Engineer: The target is an AAA+ ATPase domain-containing protein from a Candidatus Bathyarchaeota archaeon, possibly a single domain of it.

Target sequence: MKAMLGEVGHFSHRFPPLLGKRSLIMGEVGSGKTRLMAELIEEAVNLGYSEKIAVIDLSPNIEVSPGKVVGAPLADYVKIDSSVKVLRPLKLRAPRLEGKSGEEVIRLAEENARAIEKVFSELLKDSKEILFVNDVSIYLHRGSLEKLLSALSRAKTCVLTGYYGNSLNDDKGSGVSSRERALMMKLAESMDNVIEMNHLKGEERCRRC

Starting minibinder sequence: VIELEALPDFPEDFEIRVRVRAPDGGRRTRTVELTPGDNSFSLTDLPEEELAQFAGLFFLAFRSLYAFPLKQ

Here is the predicted structure of the unmutated complex.
Amino acid sequence: MKAMLGEVGHFSHRFPPLLGKRSLIMGEVGSGKTRLMAELIEEAVNLGYSEKIAVIDLSPNIEVSPGKVVGAPLADYVKIDSSVKVLRPLKLRAPRLEGKSGEEVIRLAEENARAIEKVFSELLKDSKEILFVNDVSIYLHRGSLEKLLSALSRAKTCVLTGYYGNSLNDDKGSGVSSRERALMMKLAESMDNVIEMNHLKGEERCRRC
Amino acid sequence: VIELEALPDFPEDFEIRVRVRAPDGGRRTRTVELTPGDNSFSLTDLPEEELAQFAGLFFLAFRSLYAFPLKQ
Repeated sequence: MKAMLGEVGHFSHRFPPLLGKRSLIMGEVGSGKTRLMAELIEEAVNLGYSEKIAVIDLSPNIEVSPGKVVGAPLADYVKIDSSVKVLRPLKLRAPRLEGKSGEEVIRLAEENARAIEKVFSELLKDSKEILFVNDVSIYLHRGSLEKLLSALSRAKTCVLTGYYGNSLNDDKGSGVSSRERALMMKLAESMDNVIEMNHLKGEERCRRC
Repeated sequence: VIELEALPDFPEDFEIRVRVRAPDGGRRTRTVELTPGDNSFSLTDLPEEELAQFAGLFFLAFRSLYAFPLKQ
């Protein structure tokens, strides 16, 4: 089977094959996960699914020093149509980057988990058929995998992105990195499709990647 | 054989691993590694229905890698 990007009709639409399935896109920072999700959202809107879609964006958007912003929110990649239901926590932290001690990292991660659980409650009041969740791994620093899976079960179709890698290992001794990794593996086991996007070679290529 | 023609140059090797739940309930995993200059990859030893499923998911991932390189 021969195919070219964007020239083969069978592969020109990437969203419809995901309908009715639970799909997880995971990998290292800068591996293209958020860009992939943004492209899927744009395609789904163009195909007429806008009113059936909810988007939960859990990526922080925090300036930690002048000119340096932490996070990759979906709005950086796509203008989401106003008919799409977009949910975002009021306040999100980057615990491993902002915390100065293991105890502070845990506190910030628990703060995130509580804020995100409020978003899950809002979602459940008016559930949609299609759910996109960007950066789900931030919840799993200290949140509950069972609560996440419960929120996902309300949609016939879900597509998630999350961090899974080694470049964010420094957690100040908090244990959130190992917890995140273990729960991301368990989340992946519950998915119909898992796409793992990684740079090869043992040495880290780019810290922003 | 699935070929990715007209690949832009990319600066490093990368790996995409795809796992699916097959119609029979089993799990299938395939891995594709590409280096700069590669323009194709191969999927073999799969029933035709599973081959199409994997090809779609790999194409989804590869398309995303190429969709935005020229904007940088």

Analyst: All the structures and binding effects here come from computation, not measurement.

Engineer: With the binder's valine 20 to asparagine and leucine 57 to proline, is binding tightened or loosened?

Analyst: Greatly loosened, by the look of the prediction, and no reliable pose emerges. Leucine 57 originally rests against the target's Asn193 and Ile195, while strand residue Val20 only grazes Asp192 and Asn193. Proline could disrupt the helix carrying position 57, but either substitution may be responsible. The starting design remains the incumbent.

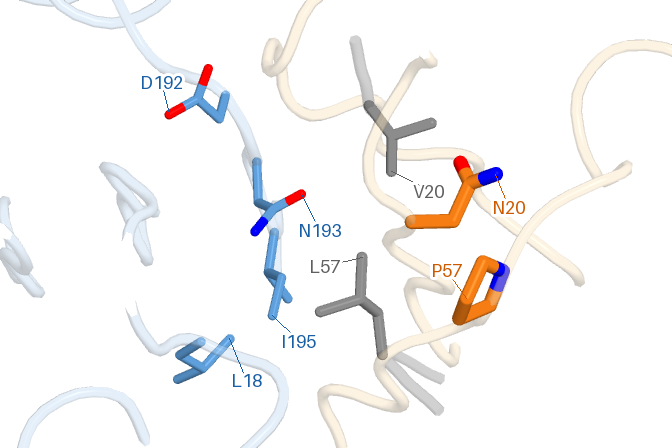
Leucine 57 to proline and valine 20 to asparagine, overlaid on the earlier pose near target Asp192, Asn193 and Ile195, with old side chains gray, new ones orange and target residues blue. Here and below, any dashes link polar atoms that lie close in one sampled model; the discussion ignores those that don't recur across predictions.

Engineer: What happens to binding with alanine 61 to phenylalanine and phenylalanine 68 to glutamine?

Analyst: It likely goes down. The new ring at helix position 61 reaches the target's Leu36 and Ile195, but loop position 68 gives up its packing on Arg35. The binder's Arg27 also loses its salt bridge to Glu189. Those losses may outweigh the added packing, or the ring may be too bulky.

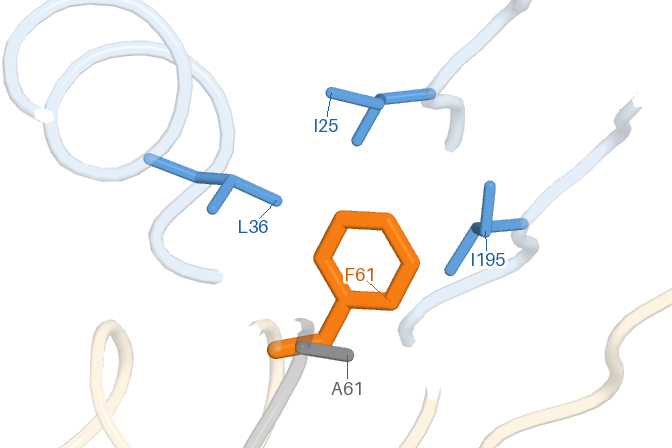
Alanine 61 to phenylalanine, beside target Ile25, Leu36 and Ile195.

Engineer: Do aspartate 13 to proline and leucine 57 to lysine improve on the incumbent?

Analyst: No, predicted binding declines sharply, with no dependable pose. The binder's loop residue Asp13 has a backbone hydrogen bond with the target's Leu200, which proline might disturb. Lysine puts a charge where leucine meets the target's hydrophobic Ile195. Either could be costly.

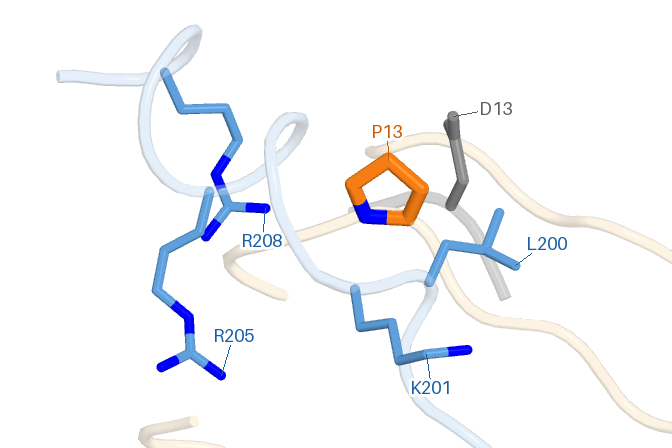
Aspartate 13 to proline, near target Leu200, Lys201, Arg205 and Arg208.

Engineer: Is a variant with isoleucine 2 to aspartate and alanine 55 to glycine likely to gain or lose affinity?

Analyst: Likely to lose it. Position 2, in the binder's opening loop, gives up packing and backbone hydrogen bonding with the target's Met1. Helix position 55, now without its methyl group, only brushes Phe11. The pose shifts and picks up contacts elsewhere, apparently without making up for the loss.

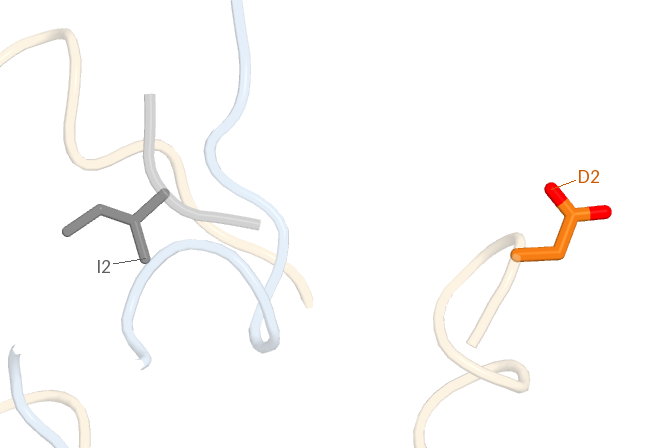
Isoleucine 2 to aspartate, with the old binder overlaid on the new pose and no target residue near enough to draw.

Engineer: How does predicted affinity change with leucine 4 to isoleucine, leucine 57 to methionine and leucine 60 to glutamine?

Analyst: It falls steeply, and the pose becomes uncertain. The binder's Leu4 hardly contacts the target, whereas helix residue Leu60 lies against Arg14, Leu36 and Leu40. A polar amide may suit those leucines poorly. Leu57 is also replaced in each failed pose so far, though never alone, so its importance is only a suspicion.

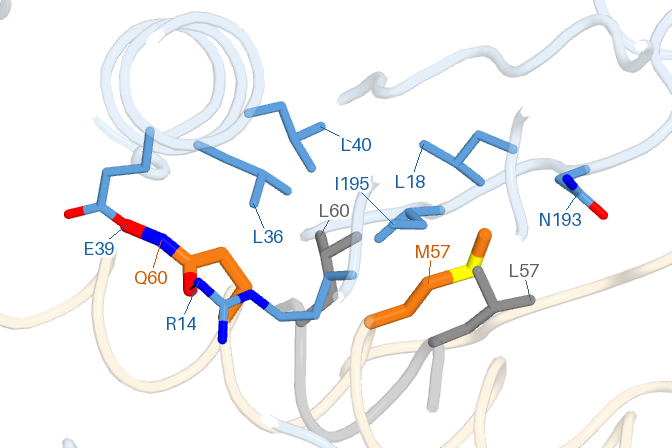
Leucine 60 to glutamine and leucine 57 to methionine, near target Arg14, Leu36, Leu40, Asn193 and Ile195.

Engineer: Does glutamine 53 to histidine tighten or loosen binding?

Analyst: It tightens it greatly, going by the prediction. On the binder's helix, glutamine only skims the target's Lys21 and Asn193, while histidine hydrogen bonds to Asn193. Its rigid ring plausibly holds a polar nitrogen in a better position. The gain comes even though the binder's Glu12 and Arg27 lose salt bridges. This variant becomes the incumbent.

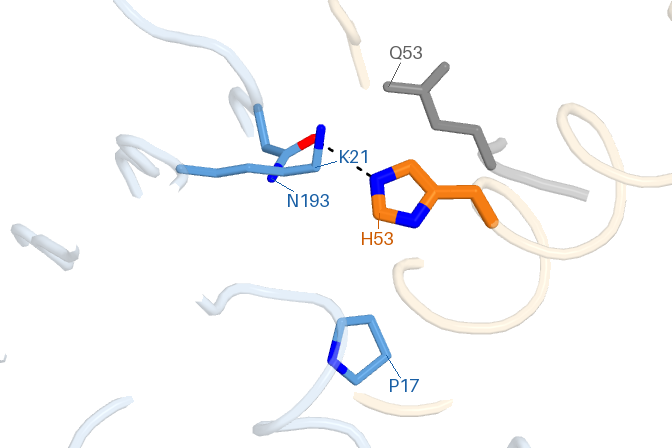
Glutamine 53 to histidine, beside target Pro17, Lys21 and Asn193.

Engineer: What happens to binding with phenylalanine 14 to tyrosine?

Analyst: It likely stays put. Either ring at this strand position lies against the target's Met197, Asn198 and His199, and the hydroxyl adds no new contact. The incumbent keeps phenylalanine.

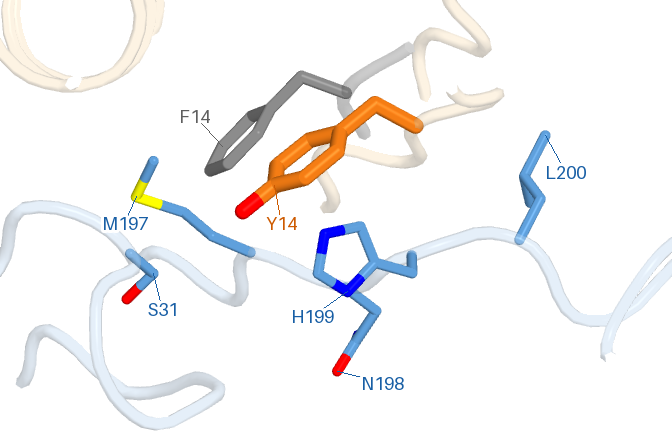
Phenylalanine 14 to tyrosine, beside target Met197, Asn198 and His199.

Engineer: Does leucine 65 to methionine bind better than the incumbent?

Analyst: No, predicted binding is on a par. Leucine on the binder's helix lightly touches the target's Ser31 and Met197, and methionine settles more fully against Met197. Exchanging these similar hydrophobic side chains seems to matter little, so leucine stays.

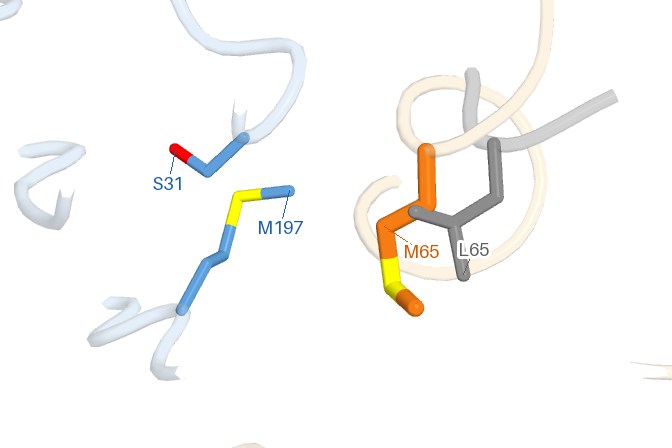
Leucine 65 to methionine, beside target Ser31 and Met197.

Engineer: Should we expect glutamate 33 to aspartate with alanine 61 to valine to gain or lose affinity?

Analyst: It is likely to gain. Valine packs against the target's Ile195 and Met197, which alanine scarcely reaches. On the binder's strand, the shorter Asp33 loses the salt bridge to Arg205. A modest hydrophobic filler at 61 is the more appealing explanation, but neither substitution is isolated. Both enter the incumbent.

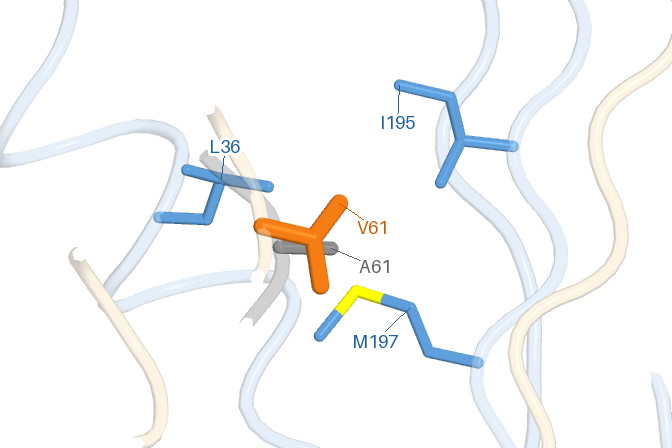
Alanine 61 to valine, beside target Leu36, Ile195 and Met197.

Engineer: Describe the change in predicted affinity from glutamate 15 to proline, glutamate 48 to asparagine and valine 61 to threonine.

Analyst: It falls a long way, leaving no trustworthy pose. The binder's Glu15 pairs its backbone with the target's Asn198, and proline lacks the amide hydrogen used in strand pairing. Threonine brings a hydroxyl to the hydrophobic Ile195 and Met197, while helix residue Glu48 only grazes Met1 to begin with. The blame cannot be divided.

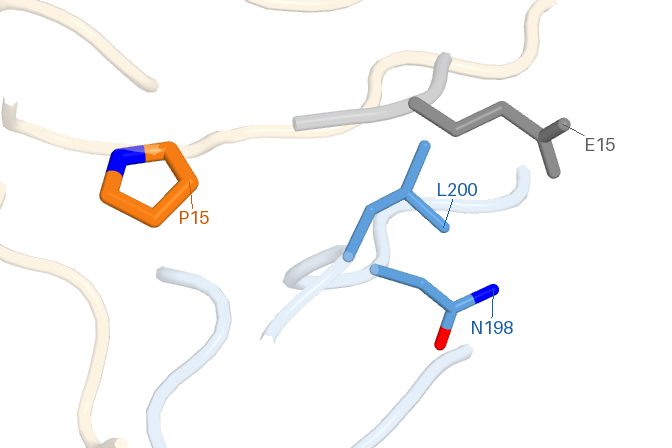
Glutamate 15 to proline, overlaid on the earlier pose beside target Asn198 and Leu200.

Engineer: On the current incumbent, does phenylalanine 14 to tyrosine tighten or loosen binding?

Analyst: Seemingly neither, in the model. Tyrosine keeps the packing on the target's Met197, Asn198 and His199, and now hydrogen bonds to the backbone of Ser31. That bond may merely repay the cost of taking the hydroxyl out of water. Phenylalanine stays.

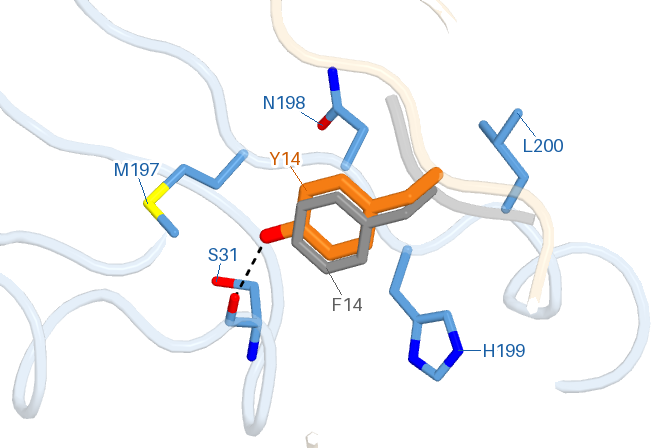
Phenylalanine 14 to tyrosine, beside target Ser31, Met197, Asn198 and His199.

Engineer: What happens to binding with glutamate 3 to tyrosine, glutamate 12 to lysine and arginine 27 to histidine?

Analyst: It likely goes down. Loop position 3 keeps its backbone bond to the target's Ala3 but stops packing on Lys2. Loop position 12 loses its hold on His199. Histidine at strand position 27, shorter and mostly neutral, drops arginine's salt bridge and hydrogen bond to Glu189. Any of these could contribute.

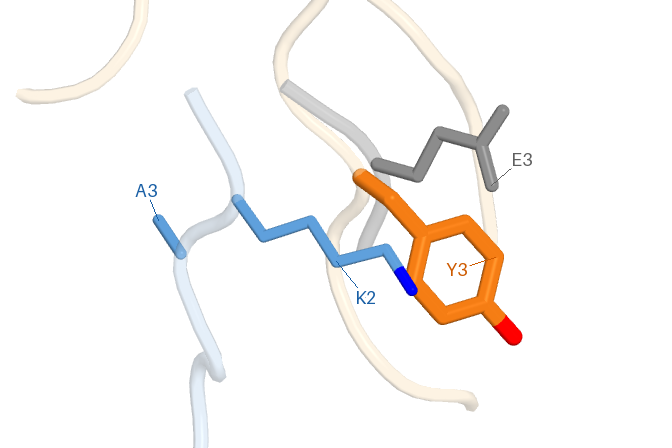
Glutamate 3 to tyrosine, beside target Lys2 and Ala3.

Engineer: Does arginine 63 to tryptophan improve on the incumbent?

Analyst: No, predicted binding declines. Tryptophan removes a positive charge from the binder's helix near the target's Arg14, and packs on Ser12 and Arg14, which sounds helpful. However, the binder's Glu12, Arg19 and Phe59 lose contacts with His199, Ala188 and Val8, respectively. The local contacts alone don't explain the decline.

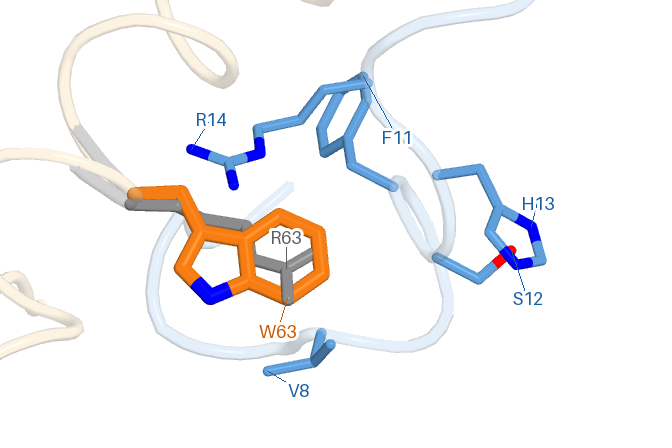
Arginine 63 to tryptophan, near target Phe11, Ser12 and Arg14.

Engineer: Are glutamate 5 to phenylalanine, glycine 56 to aspartate and leucine 60 to alanine together likely to gain or lose affinity?

Analyst: Likely to gain. Strand position 5 trades a salt bridge with the target's Lys2 for packing on Ala3, and Asp56 reaches Pro17, where glycine has no lasting contact. Ala60 gives up Leu18, Leu36 and Leu40 but makes a backbone hydrogen bond to Arg14. The binder's His53, Leu57 and Ser64 gain packing, so the helix may seat better, though no single substitution can claim the credit. All three join the incumbent.

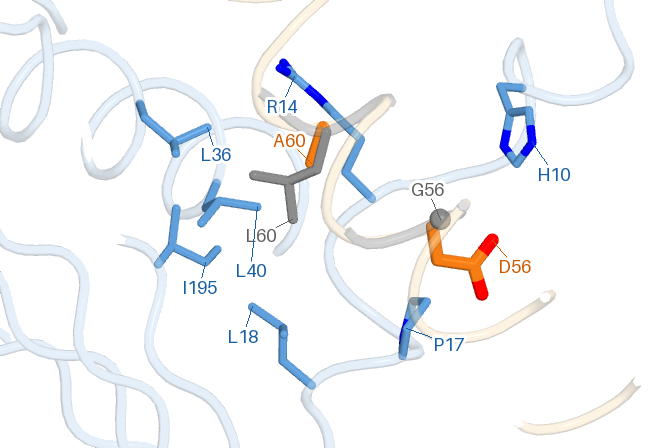
Leucine 60 to alanine and glycine 56 to aspartate, near target Arg14, Pro17, Leu18, Leu36 and Leu40.

Engineer: How does predicted affinity respond to glutamate 15 to serine?

Analyst: It falls. Serine keeps both the backbone bond to the target's Asn198 and the packing on Leu200, so the contacts don't account for it. Glutamate's charge might suit the nearby Arg205 and Arg208, but that is conjecture. Glutamate stays.

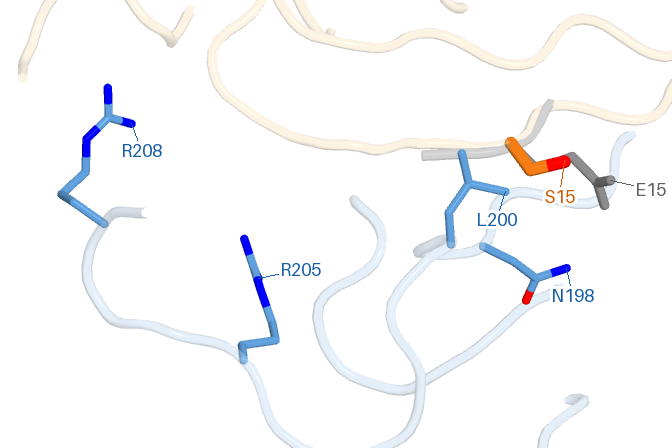
Glutamate 15 to serine, near target Asn198, Leu200, Arg205 and Arg208.

Engineer: With arginine 63 to tryptophan on the current incumbent, is binding tightened or loosened?

Analyst: Seemingly neither, as modelled. Tryptophan packs on the target's Leu5 and Arg14 and removes the like-charge pairing, but gives up arginine's contact with Phe11 and its hydrogen bond to the Ser12 backbone. The effect appears to depend on the surrounding design, and neither trial favors tryptophan. Arginine stays.

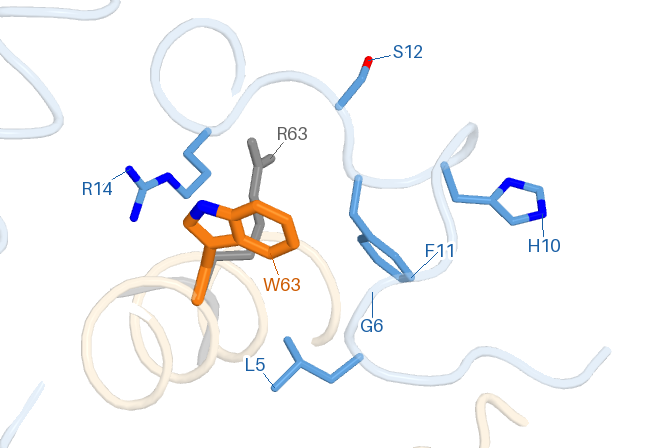
Arginine 63 to tryptophan, near target Leu5, Phe11, Ser12 and Arg14.

Engineer: Which design is best overall?

Analyst: The incumbent carrying Phe5, Asp33, His53, Asp56, Ala60 and Val61. It is predicted to bind far better than the starting design, with a confidently modelled interface.

Final sequence: VIELFALPDFPEDFEIRVRVRAPDGGRRTRTVDLTPGDNSFSLTDLPEEELAHFADLFFAVFRSLYAFPLKQ

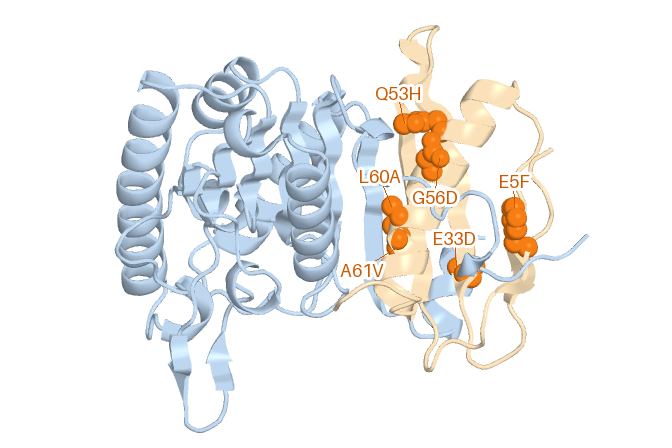
The whole final complex, with the target pale blue, the binder pale orange and side chains that differ from the start as orange spheres.

Engineer: What does this target want from a binder?

Analyst: The predictions favor a strand paired along the target's edge, with a helix packed alongside. The backbones of binder residues 13, 15, 17, 19 and 21 bond to the target's Leu200, Asn198, Glu196, Val194 and Asp192. Position 14 accepts phenylalanine or tyrosine, and 15 prefers glutamate to serine. The binder's Arg21 and Arg27 complement the acidic Asp192 and Glu189.

On the helix, the clearest gain is histidine at 53, bonding to the target's Asn193. The best design covers the target's Ile195 and Met197 with medium-sized hydrophobic side chains: Leu57, Val61 and Leu65, where methionine also serves. Asp56 and a small Ala60 face the target's Pro17 and Arg14, although their support, like that for Phe5 and Val61, comes from combined substitutions.

With the same caveat, the predictions discourage proline at 13 or 15, replacing Leu57, glutamine at 60, and phenylalanine or threonine at 61. They also offer no reason to put tryptophan at 63, even though it relieves a like-charge pairing.